Side-chain edits in a minibinder directed at an EnvC family protein

The target was a murein hydrolase activator of the EnvC family from Gammaproteobacteria.

Target sequence: MQPFNASDRTRQGIRIRGRAGQTVTAVGDGQVVYSGGGLTGYGNLIIVKHNDQYLSVYGFNSRLLVAEGDQVKRGQAVAEVGQAVGGGGYLLHFEIRRDGTAVDPLRYLPSRS

Starting binder sequence: NPRRNGPMTPEEKRAYLRLFRRLKRRMKRLGFSDKDVRRVVQIILEKAGFYGHYDEFIEELRQ

Predicted structure:
Amino acid sequence: MQPFNASDRTRQGIRIRGRAGQTVTAVGDGQVVYSGGGLTGYGNLIIVKHNDQYLSVYGFNSRLLVAEGDQVKRGQAVAEVGQAVGGGGYLLHFEIRRDGTAVDPLRYLPSRS
Amino acid sequence: NPRRNGPMTPEEKRAYLRLFRRLKRRMKRLGFSDKDVRRVVQIILEKAGFYGHYDEFIEELRQ
């Protein structure tokens, strides 16, 4: 997993290793605000609005399973994992944005118990 | 990726403006705020490698 680095614009999120056919799931309840391709370097992209402060961003997807406007629940499949540009295998690019600013996503994931 | 560090051409800017105007229209129709639109536009530009270009689009998108 590539760590978050606030001072590095190429590391505004984390990269999570996956497998071909693996689903990407929503981190929380929300509404899809963007679901599309056409971005260089991040493949098909999904952005979900959770509330007035928080968005989540999902990159490198090979297939999009939801459309703009769809309501999603935490754990709902929203995409399939794709390959990162440059042939690094199957990866998910994942960001959390608080008030528009990238923050360390690990601070917002469930603790291990 | 050379495009993440390169300047935006006028043709690229026009193409992104068309995309963002369509996105804004759809987002507003779905009930999203102007603030939501600006945040999404900023994320898309950053992921496309056009850091610092957001201000170039703000005034154009207000119309």

All structures and effects on binding described here were predicted computationally, and none was measured.

The first candidate carried K47->L in the binder's second helix and was predicted to bind more avidly than the starting sequence. The lysine had hydrogen-bonded to target Q12, lain against target Y42 and formed a salt bridge with target E95, but its charge sat close to that of target R97. Leucine gave up the polar contacts and rested against target Y42 and L45. Nonpolar contact and relief from repulsion probably outweighed the lost salt bridge. This candidate became the parent sequence.

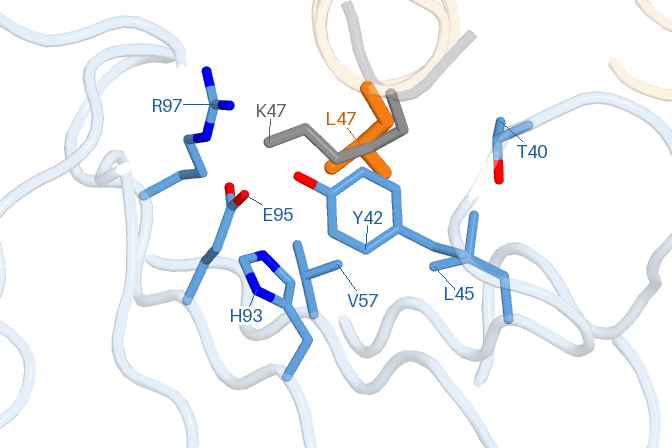
K47->L beside target Y42, L45, E95 and R97, with the old side chain in gray, the new one in orange and target residues in blue. Here and below, any dashes link polar atoms that lie close in one sampled model; the discussion ignores those that don't recur across predictions.

With D36->E, also in the second helix, the modelled binder seemed to hold the target less strongly than the parent sequence. The aspartate had both lain against target K49 and formed a salt bridge with it. Glutamate kept the bridge but lost the close fit, and its longer reach brought it near target D52, which may have repelled it. The edit was discarded.

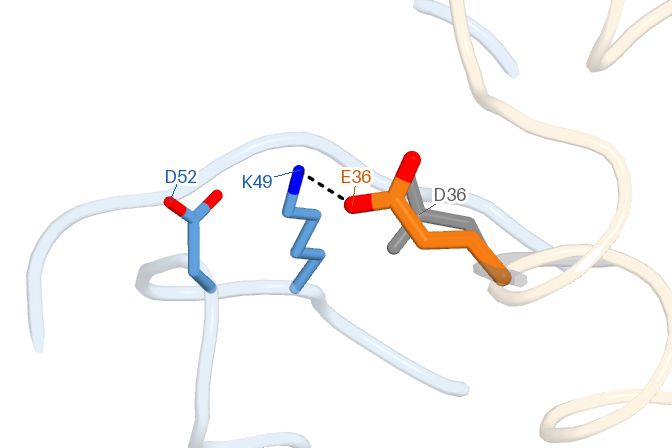
D36->E with target K49 and D52.

After the paired edits A15->E and L47->A, predicted binding was reduced. In the first helix, A15 had only grazed target L39, and glutamate found no stable partner. Alanine at position 47 still met target Y42 but no longer reached target L45. The smaller nonpolar surface was a plausible cause, although the edits were not tested separately. Neither was kept.

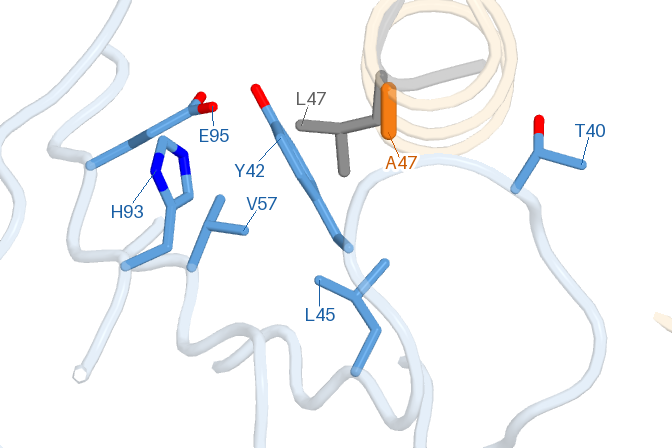
L47->A with target residues including Y42 and L45.

The candidate combining R3->P and F32->N was expected to bind less avidly than the parent sequence. Position 3, in the N-terminal loop, went from no lasting contact to a faint one with target R9. F32, in the loop between the helices, had covered target Q31, V33 and K49. Asparagine hydrogen-bonded to target Q31 and K49 but left V33, while binder D36 came near the like charge of target D52. Losing the nonpolar cover seemed the likelier cause, though this pair could not establish it, and both edits were dropped.

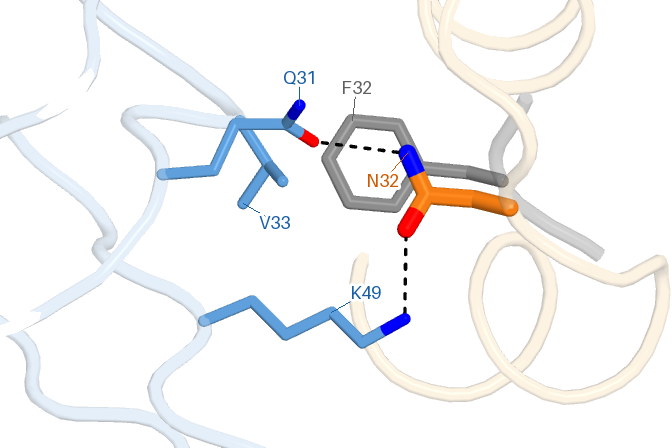
F32->N with target Q31, V33 and K49.

The variant with R4->E and F32->W appeared, in the prediction, to bind less strongly than the parent sequence. In the N-terminal loop, glutamate turned a like-charge approach to target R9 into a salt bridge, ordinarily a favorable exchange. Tryptophan stayed against target Q31 and V33 but lost target K49. The larger ring may have fitted poorly, but the loss could not be assigned to either edit, and neither was retained.

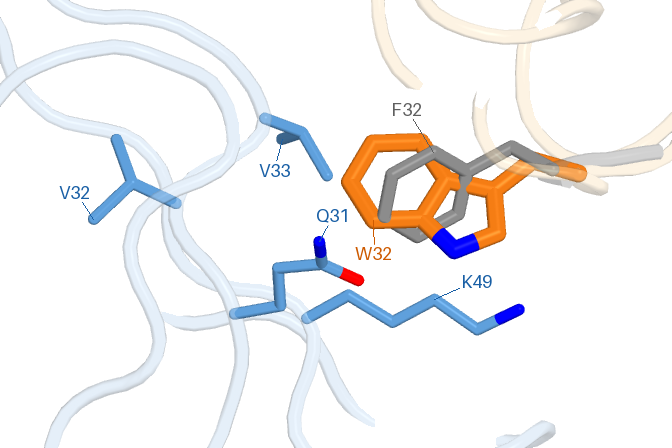
F32->W with target Q31, V32, V33 and K49.

Following R3->N and R4->K, computed binding was essentially unchanged. Neither new side chain engaged the target consistently, and the like-charge approach of binder R4 to target R9 disappeared without evident benefit. These loop positions probably contributed little, and the parent sequence was kept.

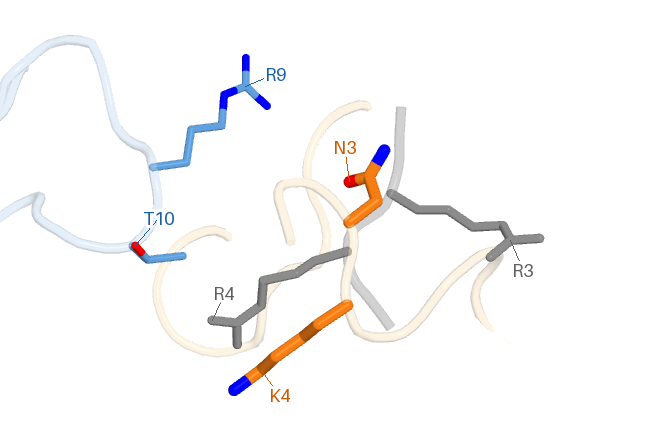
R3->N and R4->K near target R9 and T10.

The R26->E variant was predicted to bind about as well as the parent sequence. Both the old and the new side chain of this first-helix position only brushed target E68. Binder R22, a helical turn away, formed a salt bridge with that glutamate in the variant, which may have cushioned the charge reversal. The edit was not adopted.

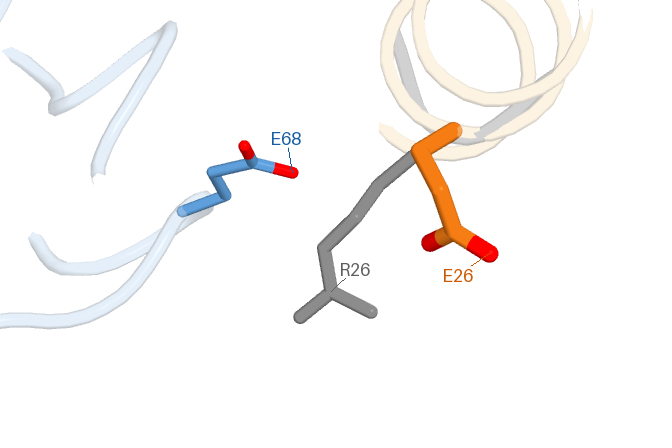
R26->E with target E68.

With A48->L and Y51->F, the modelled binder seemed to hold the target about as strongly as the parent sequence. At position 48 in the second helix, leucine settled against target L39, where alanine had scarcely reached target L39 and T40. In the following loop, phenylalanine lay against target R9 as tyrosine had. Binder I43, however, lost contact with target I47, possibly offsetting any gain. Neither edit was carried forward.

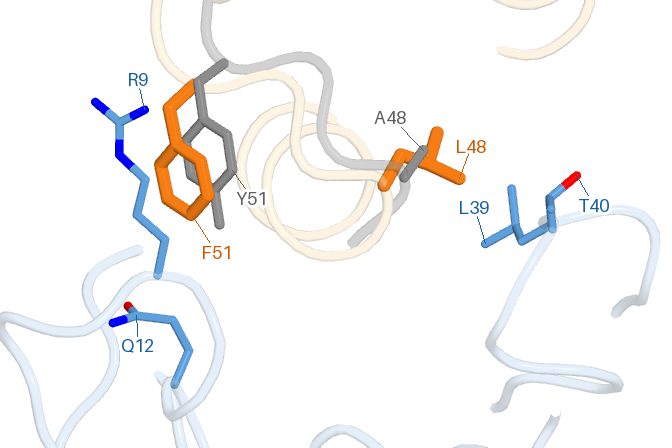
A48->L and Y51->F with target R9, Q12, L39 and T40.

After D36->T, predicted binding stayed about the same. Threonine replaced the salt bridge and close fit against target K49 with a hydrogen bond to the same lysine. Taken with the glutamate result, this suggested that a short polar side chain mattered more here than a negative charge. The parent sequence kept its aspartate.

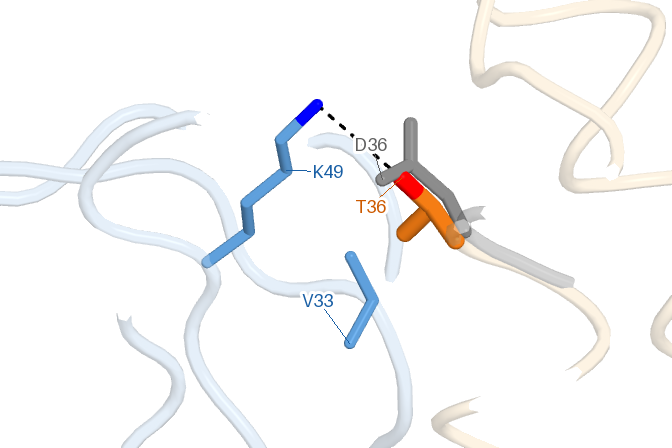
D36->T with target V33 and K49.

The E46->D variant was expected to bind about as avidly as the parent sequence. The shorter acid preserved this second-helix position's salt bridge with target R97. Nearby, binder K35 took over the bridge to target D99 from binder R39, which hydrogen-bonded to the backbone of target N51 and approached the like charge of target K49. These rearrangements apparently balanced, and the edit was set aside.

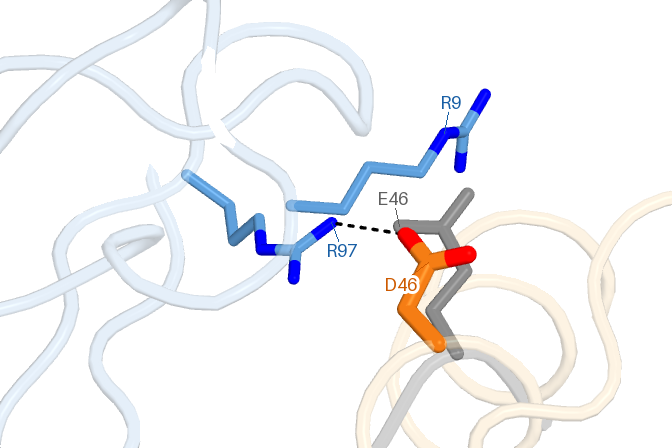
E46->D with target R9 and R97.

The candidate with L23->I and E46->K appeared in the model to bind about as strongly as the parent sequence. In the first helix, isoleucine rested on target Y34 just as leucine had. Lysine at position 46 replaced the salt bridge to target R97 with a like-charge pairing, and binder Y51 came away from target R9. The contacts did not explain why this carried no net cost. The pair was not adopted.

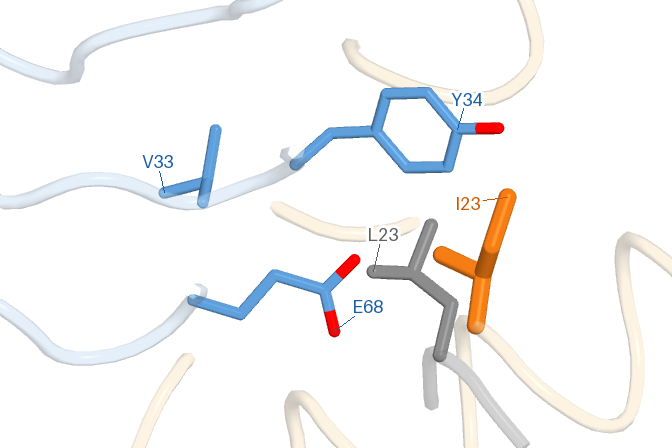
L23->I with target V33, Y34 and E68.

Computed binding after L47->I was much as before. Isoleucine met target Y42 and L45, the same partners as leucine, suggesting that this site needed a sufficiently large aliphatic group but tolerated different branching. Leucine remained in the parent sequence.

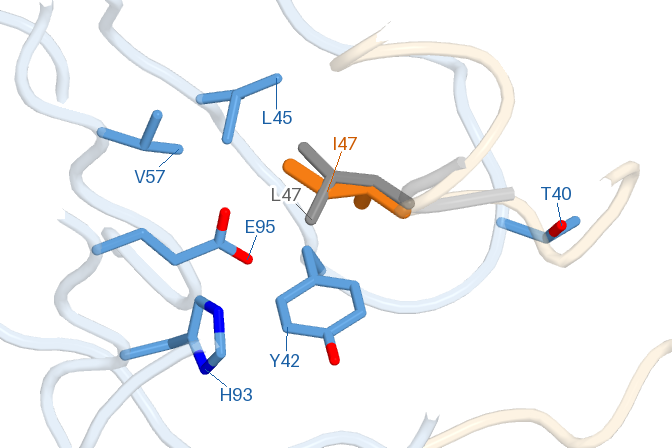
L47->I with target residues including Y42 and L45.

The variant carrying M27->Y and Y51->W was predicted to bind about as well as the parent sequence. In the first helix, tyrosine preserved the methionine's contact with target V33 and added a hydrogen bond to that residue's backbone. Tryptophan stayed against target R9 and extended to target Q12. Both larger rings were accommodated, but the added contacts brought no evident advantage, and neither edit was kept.

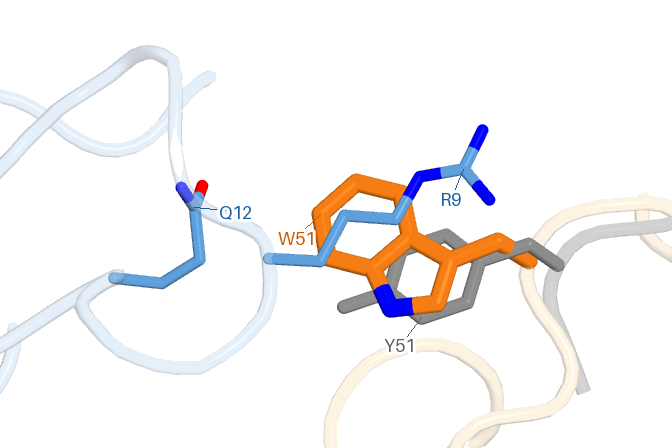
Y51->W with target R9 and Q12.

With L30->Q, modelled binding seemed about as strong as that of the parent sequence. This first-helix leucine had leaned on target E68 and G69, whereas glutamine hydrogen-bonded to the backbone of target E68. The site apparently accepted either a nonpolar or a polar contact, and the leucine stayed.

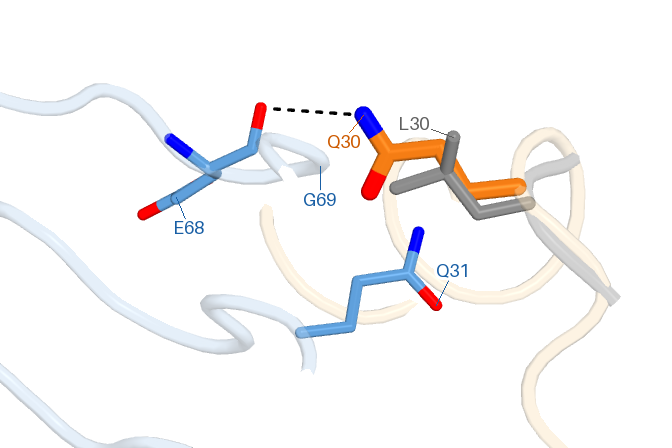
L30->Q with target Q31, E68 and G69.

After R26->K and F32->M, predicted binding showed no clear change. Lysine lay against target E68 and formed a salt bridge with it, where arginine had made only glancing contact. Methionine covered target Q31, V33 and K49, as phenylalanine had. A flexible nonpolar chain thus seemed able to stand in for the ring, although the new bridge could have masked a cost. The parent sequence was unchanged.

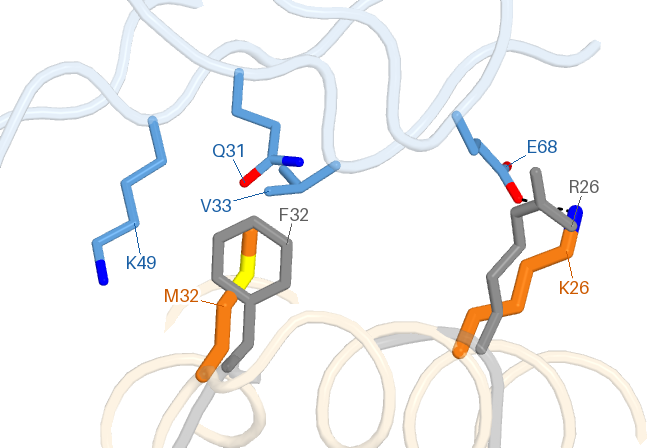
R26->K and F32->M with target Q31, V33, K49 and E68.

The candidate combining L23->I and K35->R was expected to bind more avidly than the parent sequence. Isoleucine again preserved the contact with target Y34. In the second helix, K35 had lacked a stable partner, and arginine only just reached target D52. These small differences did not account for the gain, and because neither edit was tested alone, neither could be given the credit. Both were carried forward in the new parent sequence.

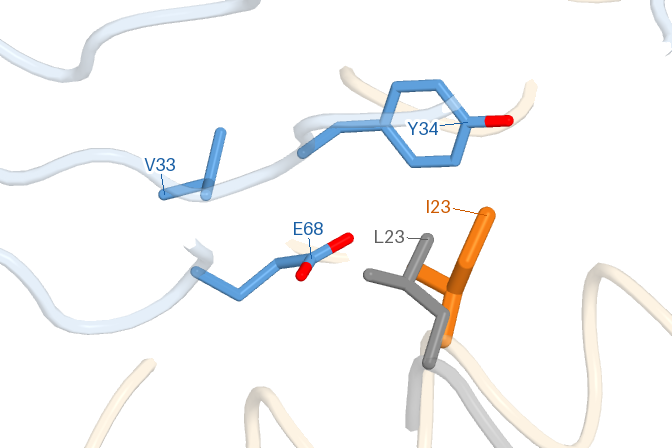
L23->I with target V33, Y34 and E68.

With F32->N alone, the modelled binder seemed to hold the target far less strongly than the new parent sequence. Asparagine again traded the ring's cover of target Q31, V33 and K49 for hydrogen bonds to Q31 and K49, and binder D36 drew near target D52. Binder R35 gained a hydrogen bond to the backbone of target D52 and a salt bridge with target D99, but these evidently did not compensate. With the edit now isolated, the loss of nonpolar contact around target V33 was the most likely explanation. The edit was rejected.

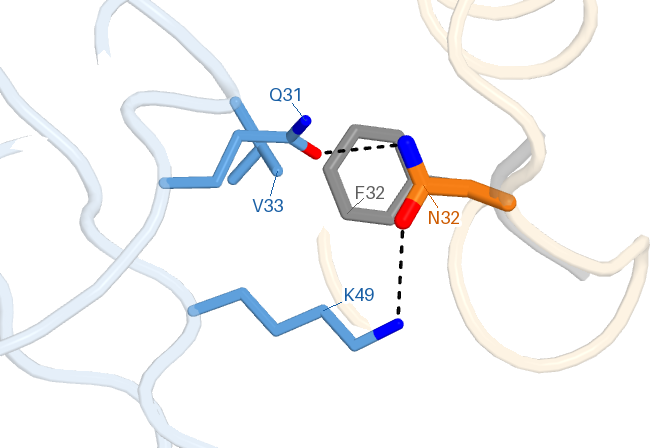
F32->N with target Q31, V33 and K49.

When F32->N was combined with D36->E, predicted binding was greatly reduced relative to the parent sequence. Asparagine made the same hydrogen bonds as before. Glutamate kept both the fit and the salt bridge with target K49 but lay near the like charge of target D52. Further along the second helix, binder Q42 lost its hydrogen bond to the backbone of target G100, and binder I43 parted from target I47 and V57, suggesting that the helix was less well seated. Both edits were discarded.

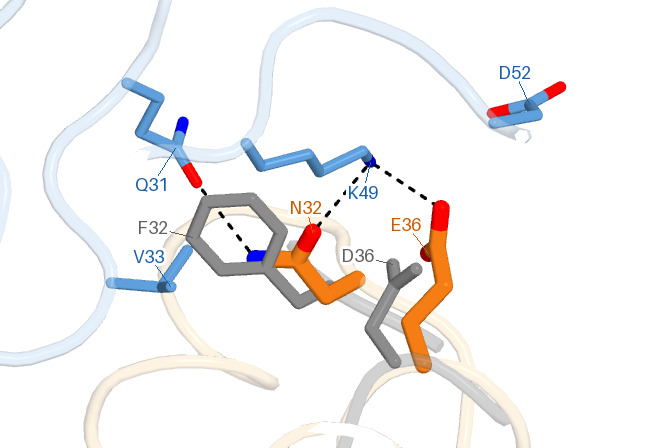
F32->N and D36->E with target Q31, V33, K49 and D52.

The R39->A variant was predicted to bind about as well as the parent sequence. This second-helix arginine had hydrogen-bonded to the backbone of target D52, lain against target L55, D99 and G100, and formed a salt bridge with D99. Alanine merely skimmed target L55 and G100, while binder L47 and A48 gained contact with target T40. Either those gains compensated or the arginine contributed less than its contacts implied. The edit was not adopted.

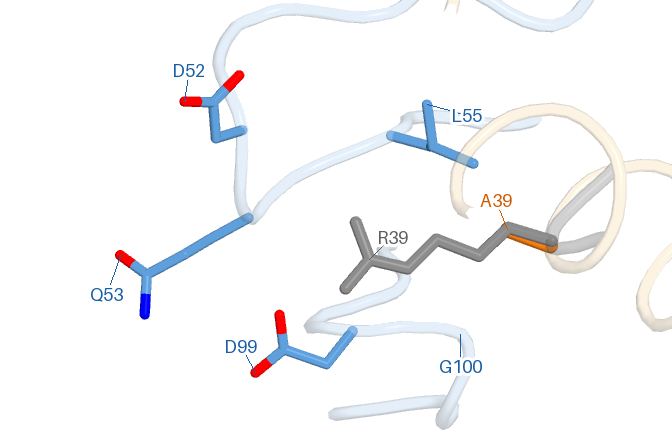
R39->A with target D52, Q53, L55, D99 and G100.

The best design overall therefore carried L23->I, K35->R and K47->L. It was predicted to bind better than the starting sequence, and its interface was modelled with confidence.

Final binder sequence: NPRRNGPMTPEEKRAYLRLFRRIKRRMKRLGFSDRDVRRVVQIILELAGFYGHYDEFIEELRQ

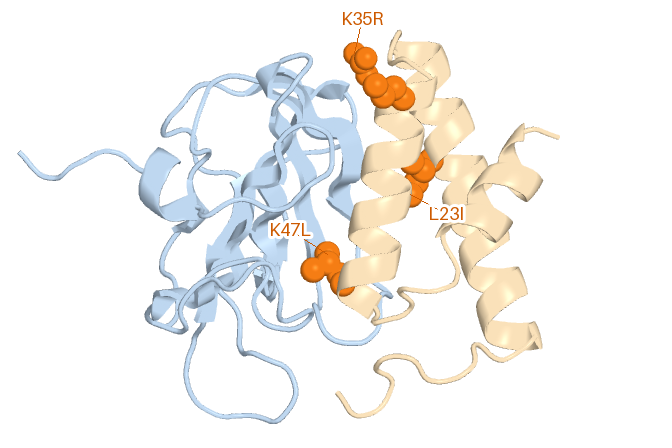
The whole final complex, with the target in pale blue, the binder in pale orange and side chains that differ from the start as orange spheres.

The predictions favored a binder that covered the target's strands and adjoining loops with nonpolar side chains. The clearest preferences were for leucine or isoleucine at binder position 47, against target Y42 and L45, and for phenylalanine, or possibly methionine, at position 32, over target Q31, V33 and K49. Between them, binder I23 rested on target Y34, and binder M27 on target V33. Binder V40, I43 and I44 extended this surface across target V33, Y34, L39, I47, L55 and V57, although these positions were never varied. Position 36 favored a short polar residue, aspartate or threonine, facing target K49. Binder I23 and R35 were favored as a pair, for reasons that remained unclear.

The predictions disfavored asparagine at position 32, glutamate at position 36 and lysine at position 47, and more tentatively tryptophan at 32 and alanine at 47, which were tried only alongside other edits. Binder positions 26, 30, 39, 46 and 51 tolerated substantial changes, and new salt bridges or hydrogen bonds there brought no clear gain. For this target, well-fitted nonpolar contact was the more dependable route to stronger predicted binding.